The target is a cupin type-2 domain-containing protein, or possibly one domain of it. The site spans several strands and their neighbouring loops, mixing charged, polar and hydrophobic side chains.

Target sequence: MFGNVKNEAGLLFNKGNFKLVKKILKKDEEIAKHNHEDEEIIFTVLKGKMEMFLNETEKHVLVPGDILHFDGINFINGSALEDSEVSVTLIKK

The binder is an antibody Fv, numbered sequentially along each chain.

Starting sequences: VH: EVQLVQSGAEVKKPGSSVKVSCKASGYTFKNSVVHWVRQAPGQGLEWIGEINAFFDETKYNQKFKDRATLTVDKSTSTAYMELSSLRSEDTAVYYCARDASKVRKKYGAVWGQGTLVTVSS VL: DIQMTQSPSSVSASVGDRVTITCKASQSVGDFLAWYQQKPGKSPKLLIYKPLGRQSGVPSRFSDSGSGTDFTLTISSLQPEDFATYFCQQQLRAPYTFGGGTKVEIK

Backbone model:
Amino acid sequence: MFGNVKNEAGLLFNKGNFKLVKKILKKDEEIAKHNHEDEEIIFTVLKGKMEMFLNETEKHVLVPGDILHFDGINFINGSALEDSEVSVTLIKK
Amino acid sequence: EVQLVQSGAEVKKPGSSVKVSCKASGYTFKNSVVHWVRQAPGQGLEWIGEINAFFDETKYNQKFKDRATLTVDKSTSTAYMELSSLRSEDTAVYYCARDASKVRKKYGAVWGQGTLVTVSS
Amino acid sequence: DIQMTQSPSSVSASVGDRVTITCKASQSVGDFLAWYQQKPGKSPKLLIYKPLGRQSGVPSRFSDSGSGTDFTLTISSLQPEDFATYFCQQQLRAPYTFGGGTKVEIK
Repeated sequence: MFGNVKNEAGLLFNKGNFKLVKKILKKDEEIAKHNHEDEEIIFTVLKGKMEMFLNETEKHVLVPGDILHFDGINFINGSALEDSEVSVTLIKK
Repeated sequence: EVQLVQSGAEVKKPGSSVKVSCKASGYTFKNSVVHWVRQAPGQGLEWIGEINAFFDETKYNQKFKDRATLTVDKSTSTAYMELSSLRSEDTAVYYCARDASKVRKKYGAVWGQGTLVTVSS
Repeated sequence: DIQMTQSPSSVSASVGDRVTITCKASQSVGDFLAWYQQKPGKSPKLLIYKPLGRQSGVPSRFSDSGSGTDFTLTISSLQPEDFATYFCQQQLRAPYTFGGGTKVEIK
């Protein structure tokens, strides 16, 4: 098989050069402040609405279809403004 | 209401291992980061590492990379720090900690009560 | 690793005194610096995380200044409950290193 389809929450792909995580959050759940010093980050909202902060200051309110890219050296945190599903891809530099 | 409650004090012999637990309550553990810090008697604070429960990822201080293992059990909201090949200089109080949040609810950093690990012959 | 050099290592002071504690980082940490208070037998207590400011319940006599490599914690009028050891910590780059501590003692 040449492709893999997954739709469950958790670590969906873990390859040598990237990881992909899908998470389901209830309204008001938070993503704690963290960073990924050696990675580029692609954060995609699949469902719901997310409020995300870069380095404690740069605010983004994301809806389905929005894609946020940032250098993983920057800190990210946020919360679900409604029940949400997100995909996070972590790419080694 | 947010609490981190650690396992009790331990006395260990050199060359053995210790596993300290840190049970979290009052917040969504699966989306959090737990830090581990130690303090030798009469000395300063030393960061051991962290575990990110959201991504199942760890960072280690290189000093401890070959001896420390950080894990989580999301079903019990418990973090663990295991330190192997113990030496007398590993005698310290070991803390787990969670960073402050600013997003929906403003709360400060939370530290566990500390776990004294004594390594002696 | 980013080294945090904290000074002084101790200070003797009286109630009402202004106390200034400094930390110097071996390389820039931007604004990612935290200040802790620790009393004997207790866990550290976060006073200030510079990006978010003074933590809830921390008296306004505690303030911070600086950015990059040079940081200062100031206690504008020392109170009896402020006799403790104070630590800085950089939170930009792992390992998240601490300063050596400053013990504030009664004169």

All structures and binding effects here are computed predictions, not laboratory measurements. Binder residues carry a VH or VL label, and unlabelled residues are the target's. Each step mutates the working design, the best so far, and is compared with it.

## Step 1

Problem: VH F54 in CDR-H2 rests against K23 and I31, while VL Y96 grazes N35, E37 and F75. Does the VH F54Y/VL Y96I variant hold the target more tightly?

Solution: Seemingly not; its predicted grip loosens. The new tyrosine hydrogen-bonds to the G10 and K22 backbones but leaves I31, and VL I96 makes no lasting contact. The added hydroxyl may pull the ring from its hydrophobic seat, though either mutation could be responsible.

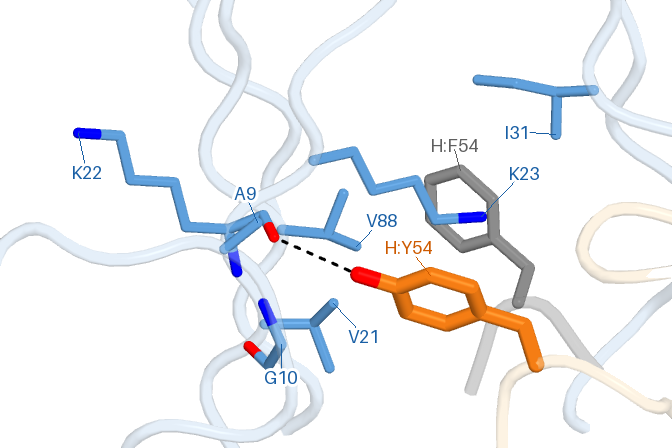
VH F54Y near G10, K22, K23 and I31, with the old side chain gray, the new one orange and target residues blue. The close-ups each come from a single predicted structure, whose polar contacts are dashed; the text goes by what most predictions agree on, which may be fewer bonds.

## Step 2

Problem: VH Y107 in CDR-H3 has no persistent contact, and VL F32 in CDR-L1 lies against N55 and F75. Does VH Y107N/VL F32L make the binder less effective?

Solution: Yes, it is predicted to be less effective. Leucine keeps F75 but loses N55, and VH N107 remains unengaged. A broad aromatic ring probably covers this patch better, although neither mutation is tested alone.

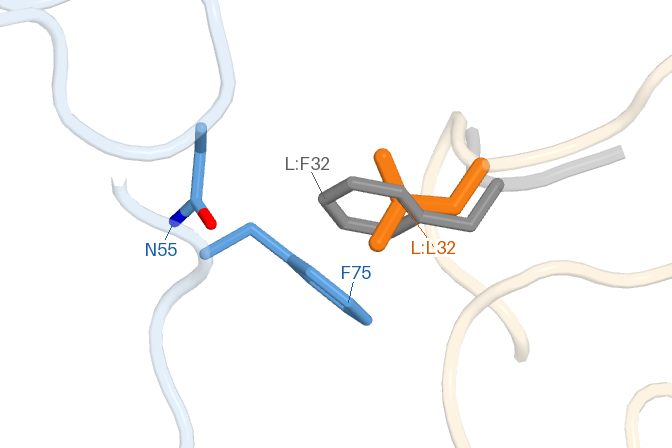
VL F32L beside N55 and F75.

## Step 3

Problem: The framework residue VL Y49 hydrogen-bonds to K33 and E56. Is there any binding benefit from VL Y49W?

Solution: None; it is a predicted liability. Tryptophan touches K33, N55, E56 and F75 without either hydrogen bond, and VH S101 loses its bond to E30. The larger ring may nudge the rest of the interface out of place.

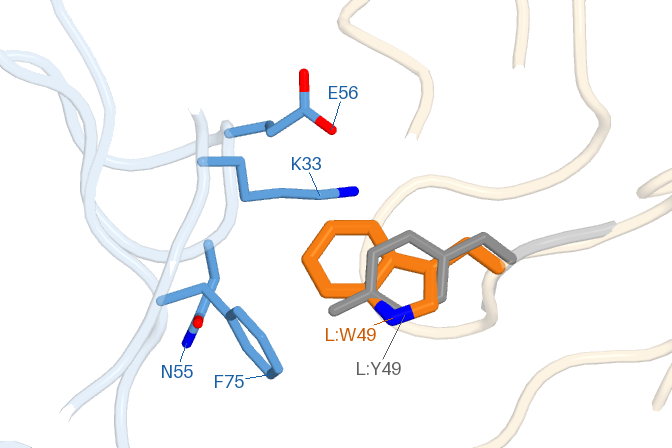
VL Y49W among K33, N55, E56 and F75, with the old binder overlaid on the new pose.

## Step 4

Problem: VH E57 in CDR-H2 forms a salt bridge with K19 and a hydrogen bond with H36, but sits near the similarly charged E39. Is the binder weaker or stronger with VH E57Y?

Solution: Weaker, as modelled. Tyrosine only brushes N35 and H36. Losing the glutamate's polar partners apparently outweighs any relief from repulsion.

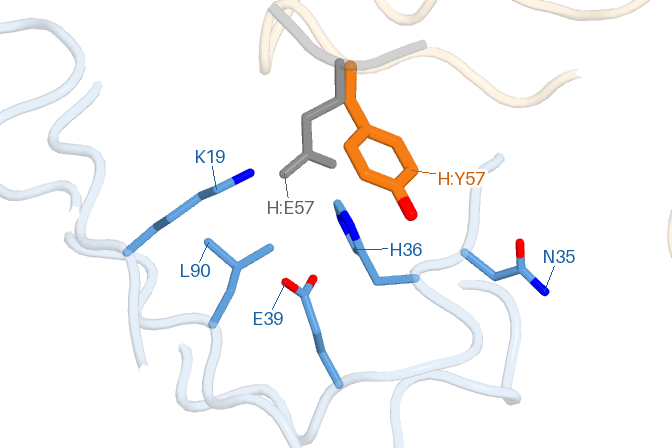
VH E57Y near K19, N35, H36 and E39.

## Step 5

Problem: The working design still has VL Y49 bonded to K33 and E56. Can VL Y49N be regarded as beneficial for engaging the target?

Solution: No, it is computed to be inconsequential, so tyrosine stays. Asparagine hardly reaches K33, while VL Y96 gains contact with F75. The tyrosine's hydrogen bonds therefore seem dispensable here, which points toward bulk as tryptophan's drawback.

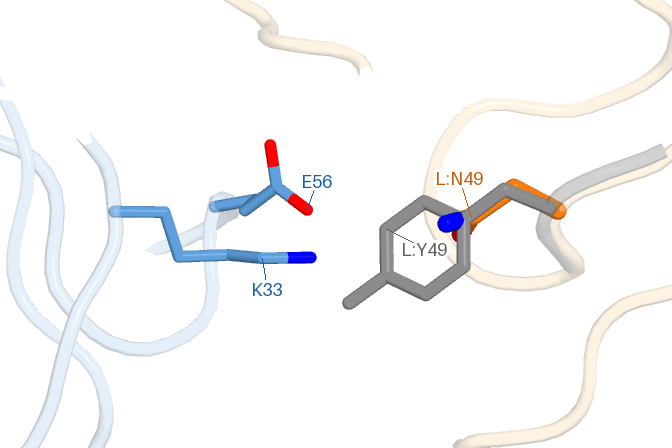
VL Y49N with K33 and E56.

## Step 6

Problem: VH E57 pairs with K19 and H36, and VL R93 in CDR-L3 leans on I73. True or false: VH E57Q/VL R93D would favor binding.

Solution: False; it is expected to disfavor binding. Glutamine hydrogen-bonds to H36 and E39 but forfeits the K19 salt bridge, and aspartate brings negative charge close to E37. Either electrostatic change could account for the setback.

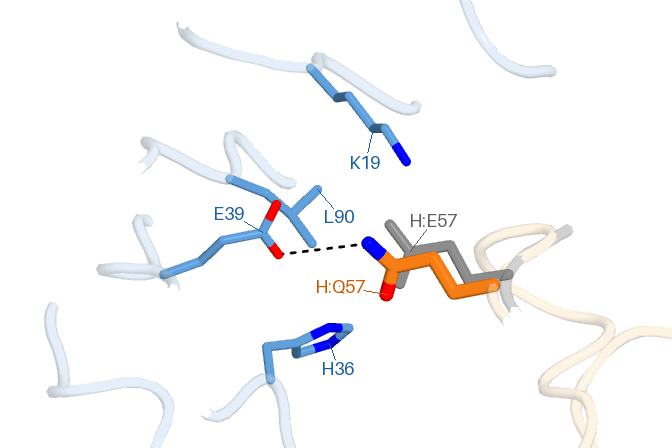
VH E57Q near K19, H36 and E39.

## Step 7

Problem: VH F55 in CDR-H2 nestles among V21, H34, H36, V88 and L90, while VL Y49 bonds to K33 and E56. Does the VH F55P/VL Y49F variant hold on more tightly?

Solution: Seemingly not; its predicted grip stays similar, and the pair is dropped. Proline retains only V21, and VL F49 rests against E56. New contacts from VH N31 to K23 and VH V33 to A32 may compensate, but the contacts do not fully explain why so much lost packing is tolerated.

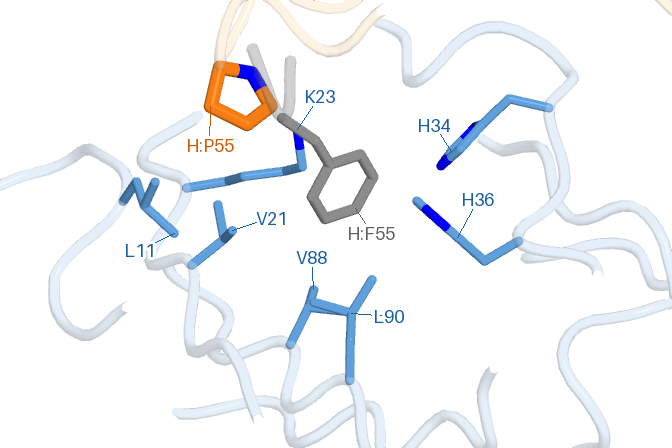
VH F55P among V21, H34, H36, V88 and L90.

## Step 8

Problem: VH K59 in CDR-H2 hydrogen-bonds to N35 and forms a salt bridge with E37, while VH K105 in CDR-H3 skims E30. Does VH K59Y/K105H make binding less effective?

Solution: Yes, less effective in the prediction. Tyrosine trades both partners for a hydrogen bond to H36, and histidine only grazes D28 and E30. Removing positive charge near acidic residues plausibly hurts, at either position or both.

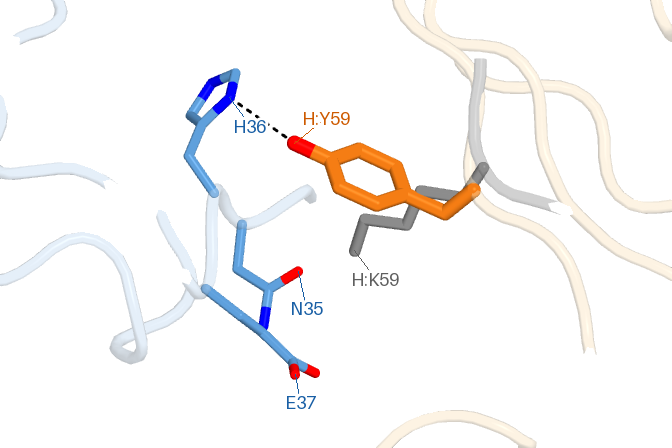
VH K59Y beside N35, H36 and E37.

## Step 9

Problem: VH K102 in CDR-H3 lies against F53 and E56 and bonds to the E56 backbone, while VH Y107 lacks a stable partner. Is there any binding benefit from VH K102R/Y107R?

Solution: Yes, a predicted benefit, and both mutations enter the working design. VH R102 keeps F53 and the backbone bond and adds a salt bridge with E56. Its broad charged group is a plausible cause, though VH R107, still without a partner, may act indirectly.

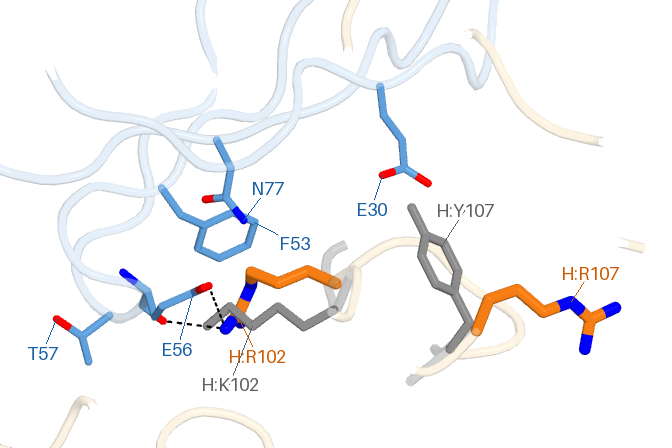
VH K102R/Y107R with E30, F53, E56 and N77.

## Step 10

Problem: VH S101 in CDR-H3 hydrogen-bonds to E30, as VL Y49 does to K33 and E56. Is the binder weaker or stronger with VH S101A/VL Y49I?

Solution: Far weaker, as computed. Those bonds all disappear, along with the one from VL Q91 to K33. Since VL Y49N is tolerated earlier, the cause may be the missing serine hydroxyl, isoleucine's branched shape or the combined losses.

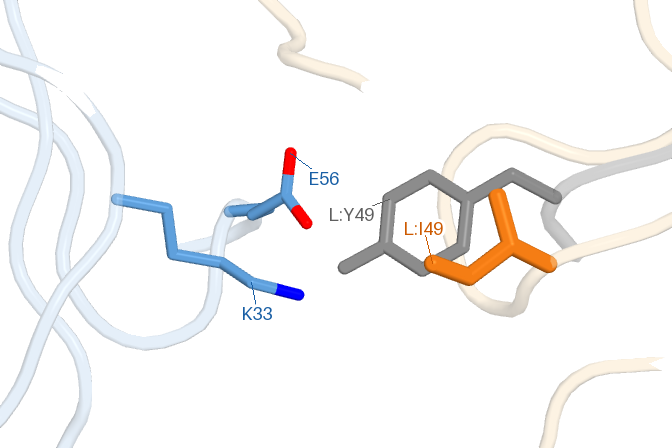
VL Y49I near K33 and E56.

## Step 11

Problem: VH V103 in CDR-H3 now touches E30 and S79, and VL A94 in CDR-L3 just reaches E37. Can VH V103S/VL A94P be regarded as beneficial?

Solution: Yes, it is predicted to help binding, and both mutations are kept. Serine hydrogen-bonds to N77 and the G78 backbone, while proline stays peripheral. The gain comes despite losing the VH R102 salt bridge and the VH S101 bond to E30. A small polar residue may suit this strand, though proline could also help by stiffening its loop.

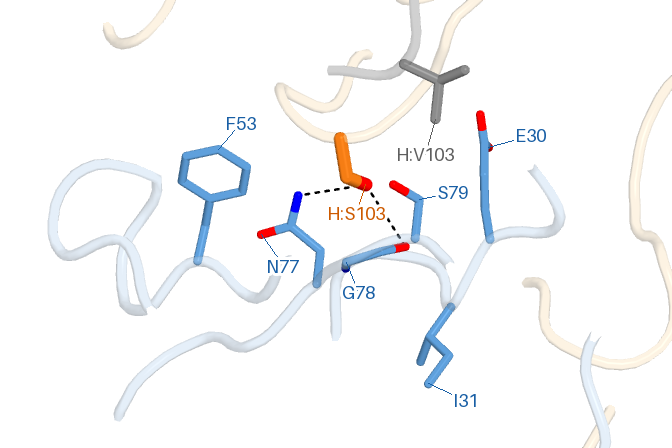
VH V103S among E30, F53, N77, G78 and S79.

## Step 12

Problem: VH R104 in CDR-H3 now lies against E30 and forms a salt bridge with it. True or false: relative to the working design, VH R104Y would favor binding.

Solution: True in the prediction, and the mutation is carried forward. Tyrosine covers E30 and A32, and VH T28 in CDR-H1 gains hydrogen bonds to E30. The ring probably supplies packing while freeing that glutamate for another partner.

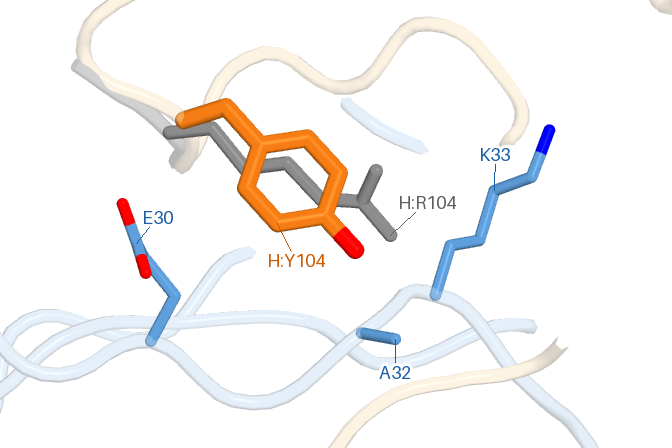
VH R104Y beside E30, A32 and K33.

## Step 13

Problem: VH S103 bonds to N77 and G78, and VL L92 in CDR-L3 brushes F75. Does the VH S103V/VL L92R variant hold the target more tightly?

Solution: Seemingly not; its modelled grip is similar, so the working design stands. Valine packs against E30, F53, N77 and G78 without hydrogen bonds, while arginine gains a salt bridge with E37 and a bond to the I73 backbone. A loss and a gain may be cancelling.

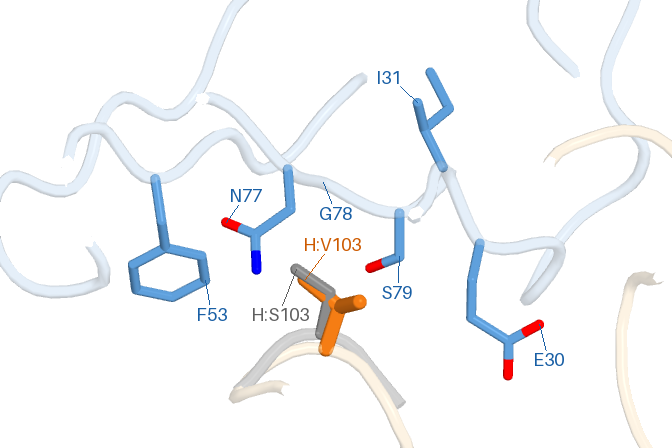
VH S103V near E30, F53, N77 and G78.

## Step 14

Problem: In CDR-H1, VH N31 hydrogen-bonds to the E30 and A32 backbones, and VH S32 lightly touches A32. Does VH N31F/S32I make the binder less effective?

Solution: Yes, its expected binding is poorer. Phenylalanine meets L25, E29 and E30 and keeps the main-chain bond to A32, while isoleucine adds little. The bonds to E30 from both VH N31 and VH T28 vanish, suggesting that added bulk disrupts a useful polar network.

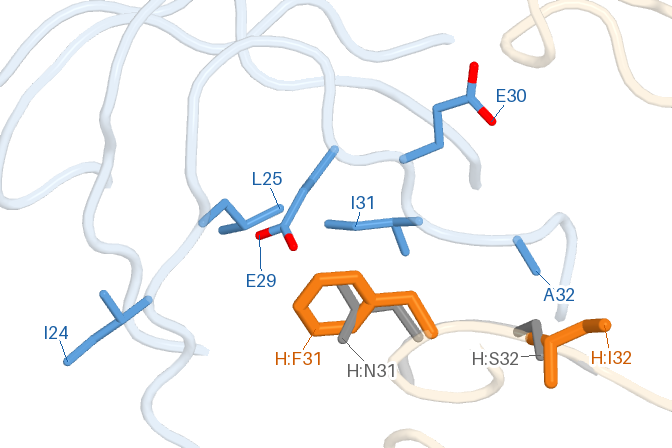
VH N31F/S32I with L25, E29, E30 and A32.

## Step 15

Problem: VH R102 touches F53 and hydrogen-bonds with E56, while VL F32 covers N55 and F75. Is there any binding benefit from VH R102Y/VL F32P?

Solution: None; the pair is a computed liability. Tyrosine contacts F53 and N77 but leaves E56, proline loses hold of the target, and VH T28 loses its bonds to E30. Any of these losses could contribute.

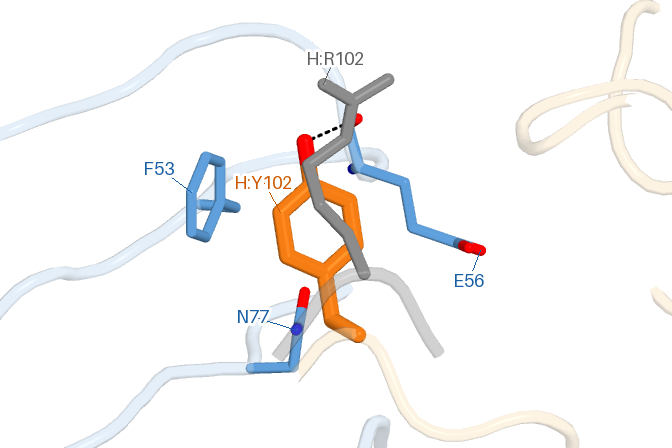
VH R102Y near F53, E56 and N77.

## The resulting design

The best design comes from step 12 and carries VH K102R/V103S/R104Y/Y107R and VL A94P. It is predicted to bind far better than the start, with a confidently modelled interface.

Final sequences: VH: EVQLVQSGAEVKKPGSSVKVSCKASGYTFKNSVVHWVRQAPGQGLEWIGEINAFFDETKYNQKFKDRATLTVDKSTSTAYMELSSLRSEDTAVYYCARDASRSYKKRGAVWGQGTLVTVSS VL: DIQMTQSPSSVSASVGDRVTITCKASQSVGDFLAWYQQKPGKSPKLLIYKPLGRQSGVPSRFSDSGSGTDFTLTISSLQPEDFATYFCQQQLRPPYTFGGGTKVEIK

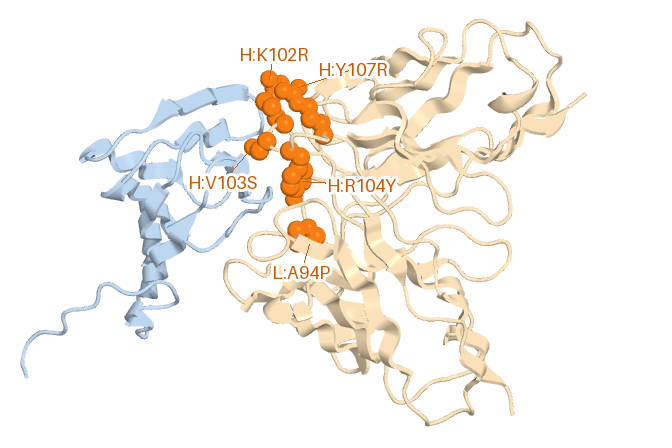
The whole final complex, with the target pale blue, the binder pale orange and side chains that differ from the start as orange spheres.

## What does this target want from a binder?

In CDR-H3, the predictions favor arginine at VH 102 against F53 and E56, a small hydrogen-bonding residue at VH 103 beside N77 and G78, and tyrosine at VH 104 over E30 and A32. Only the last gain is isolated by a single mutation.

Around that loop, they favor keeping polar VH T28 and VH N31 at E30, polar VH S101 near N77, acidic VH E57 opposite K19, and basic VH K59 and VH K105 near N35 and D28, respectively. Phenylalanine appears to suit VH 54 at I31 and VL 32 at F75. VH F55 and VL Y49 also line the interface, yet tolerate some replacements.

The predictions argue against tryptophan at VL 49 and tyrosine at VH 57. Less certainly, because the evidence comes from paired mutations, they discourage negative charge near E37, bulky hydrophobic residues at VH 31 and VH 32, and stripping the hydroxyls from VH S101 and VL Y49 together.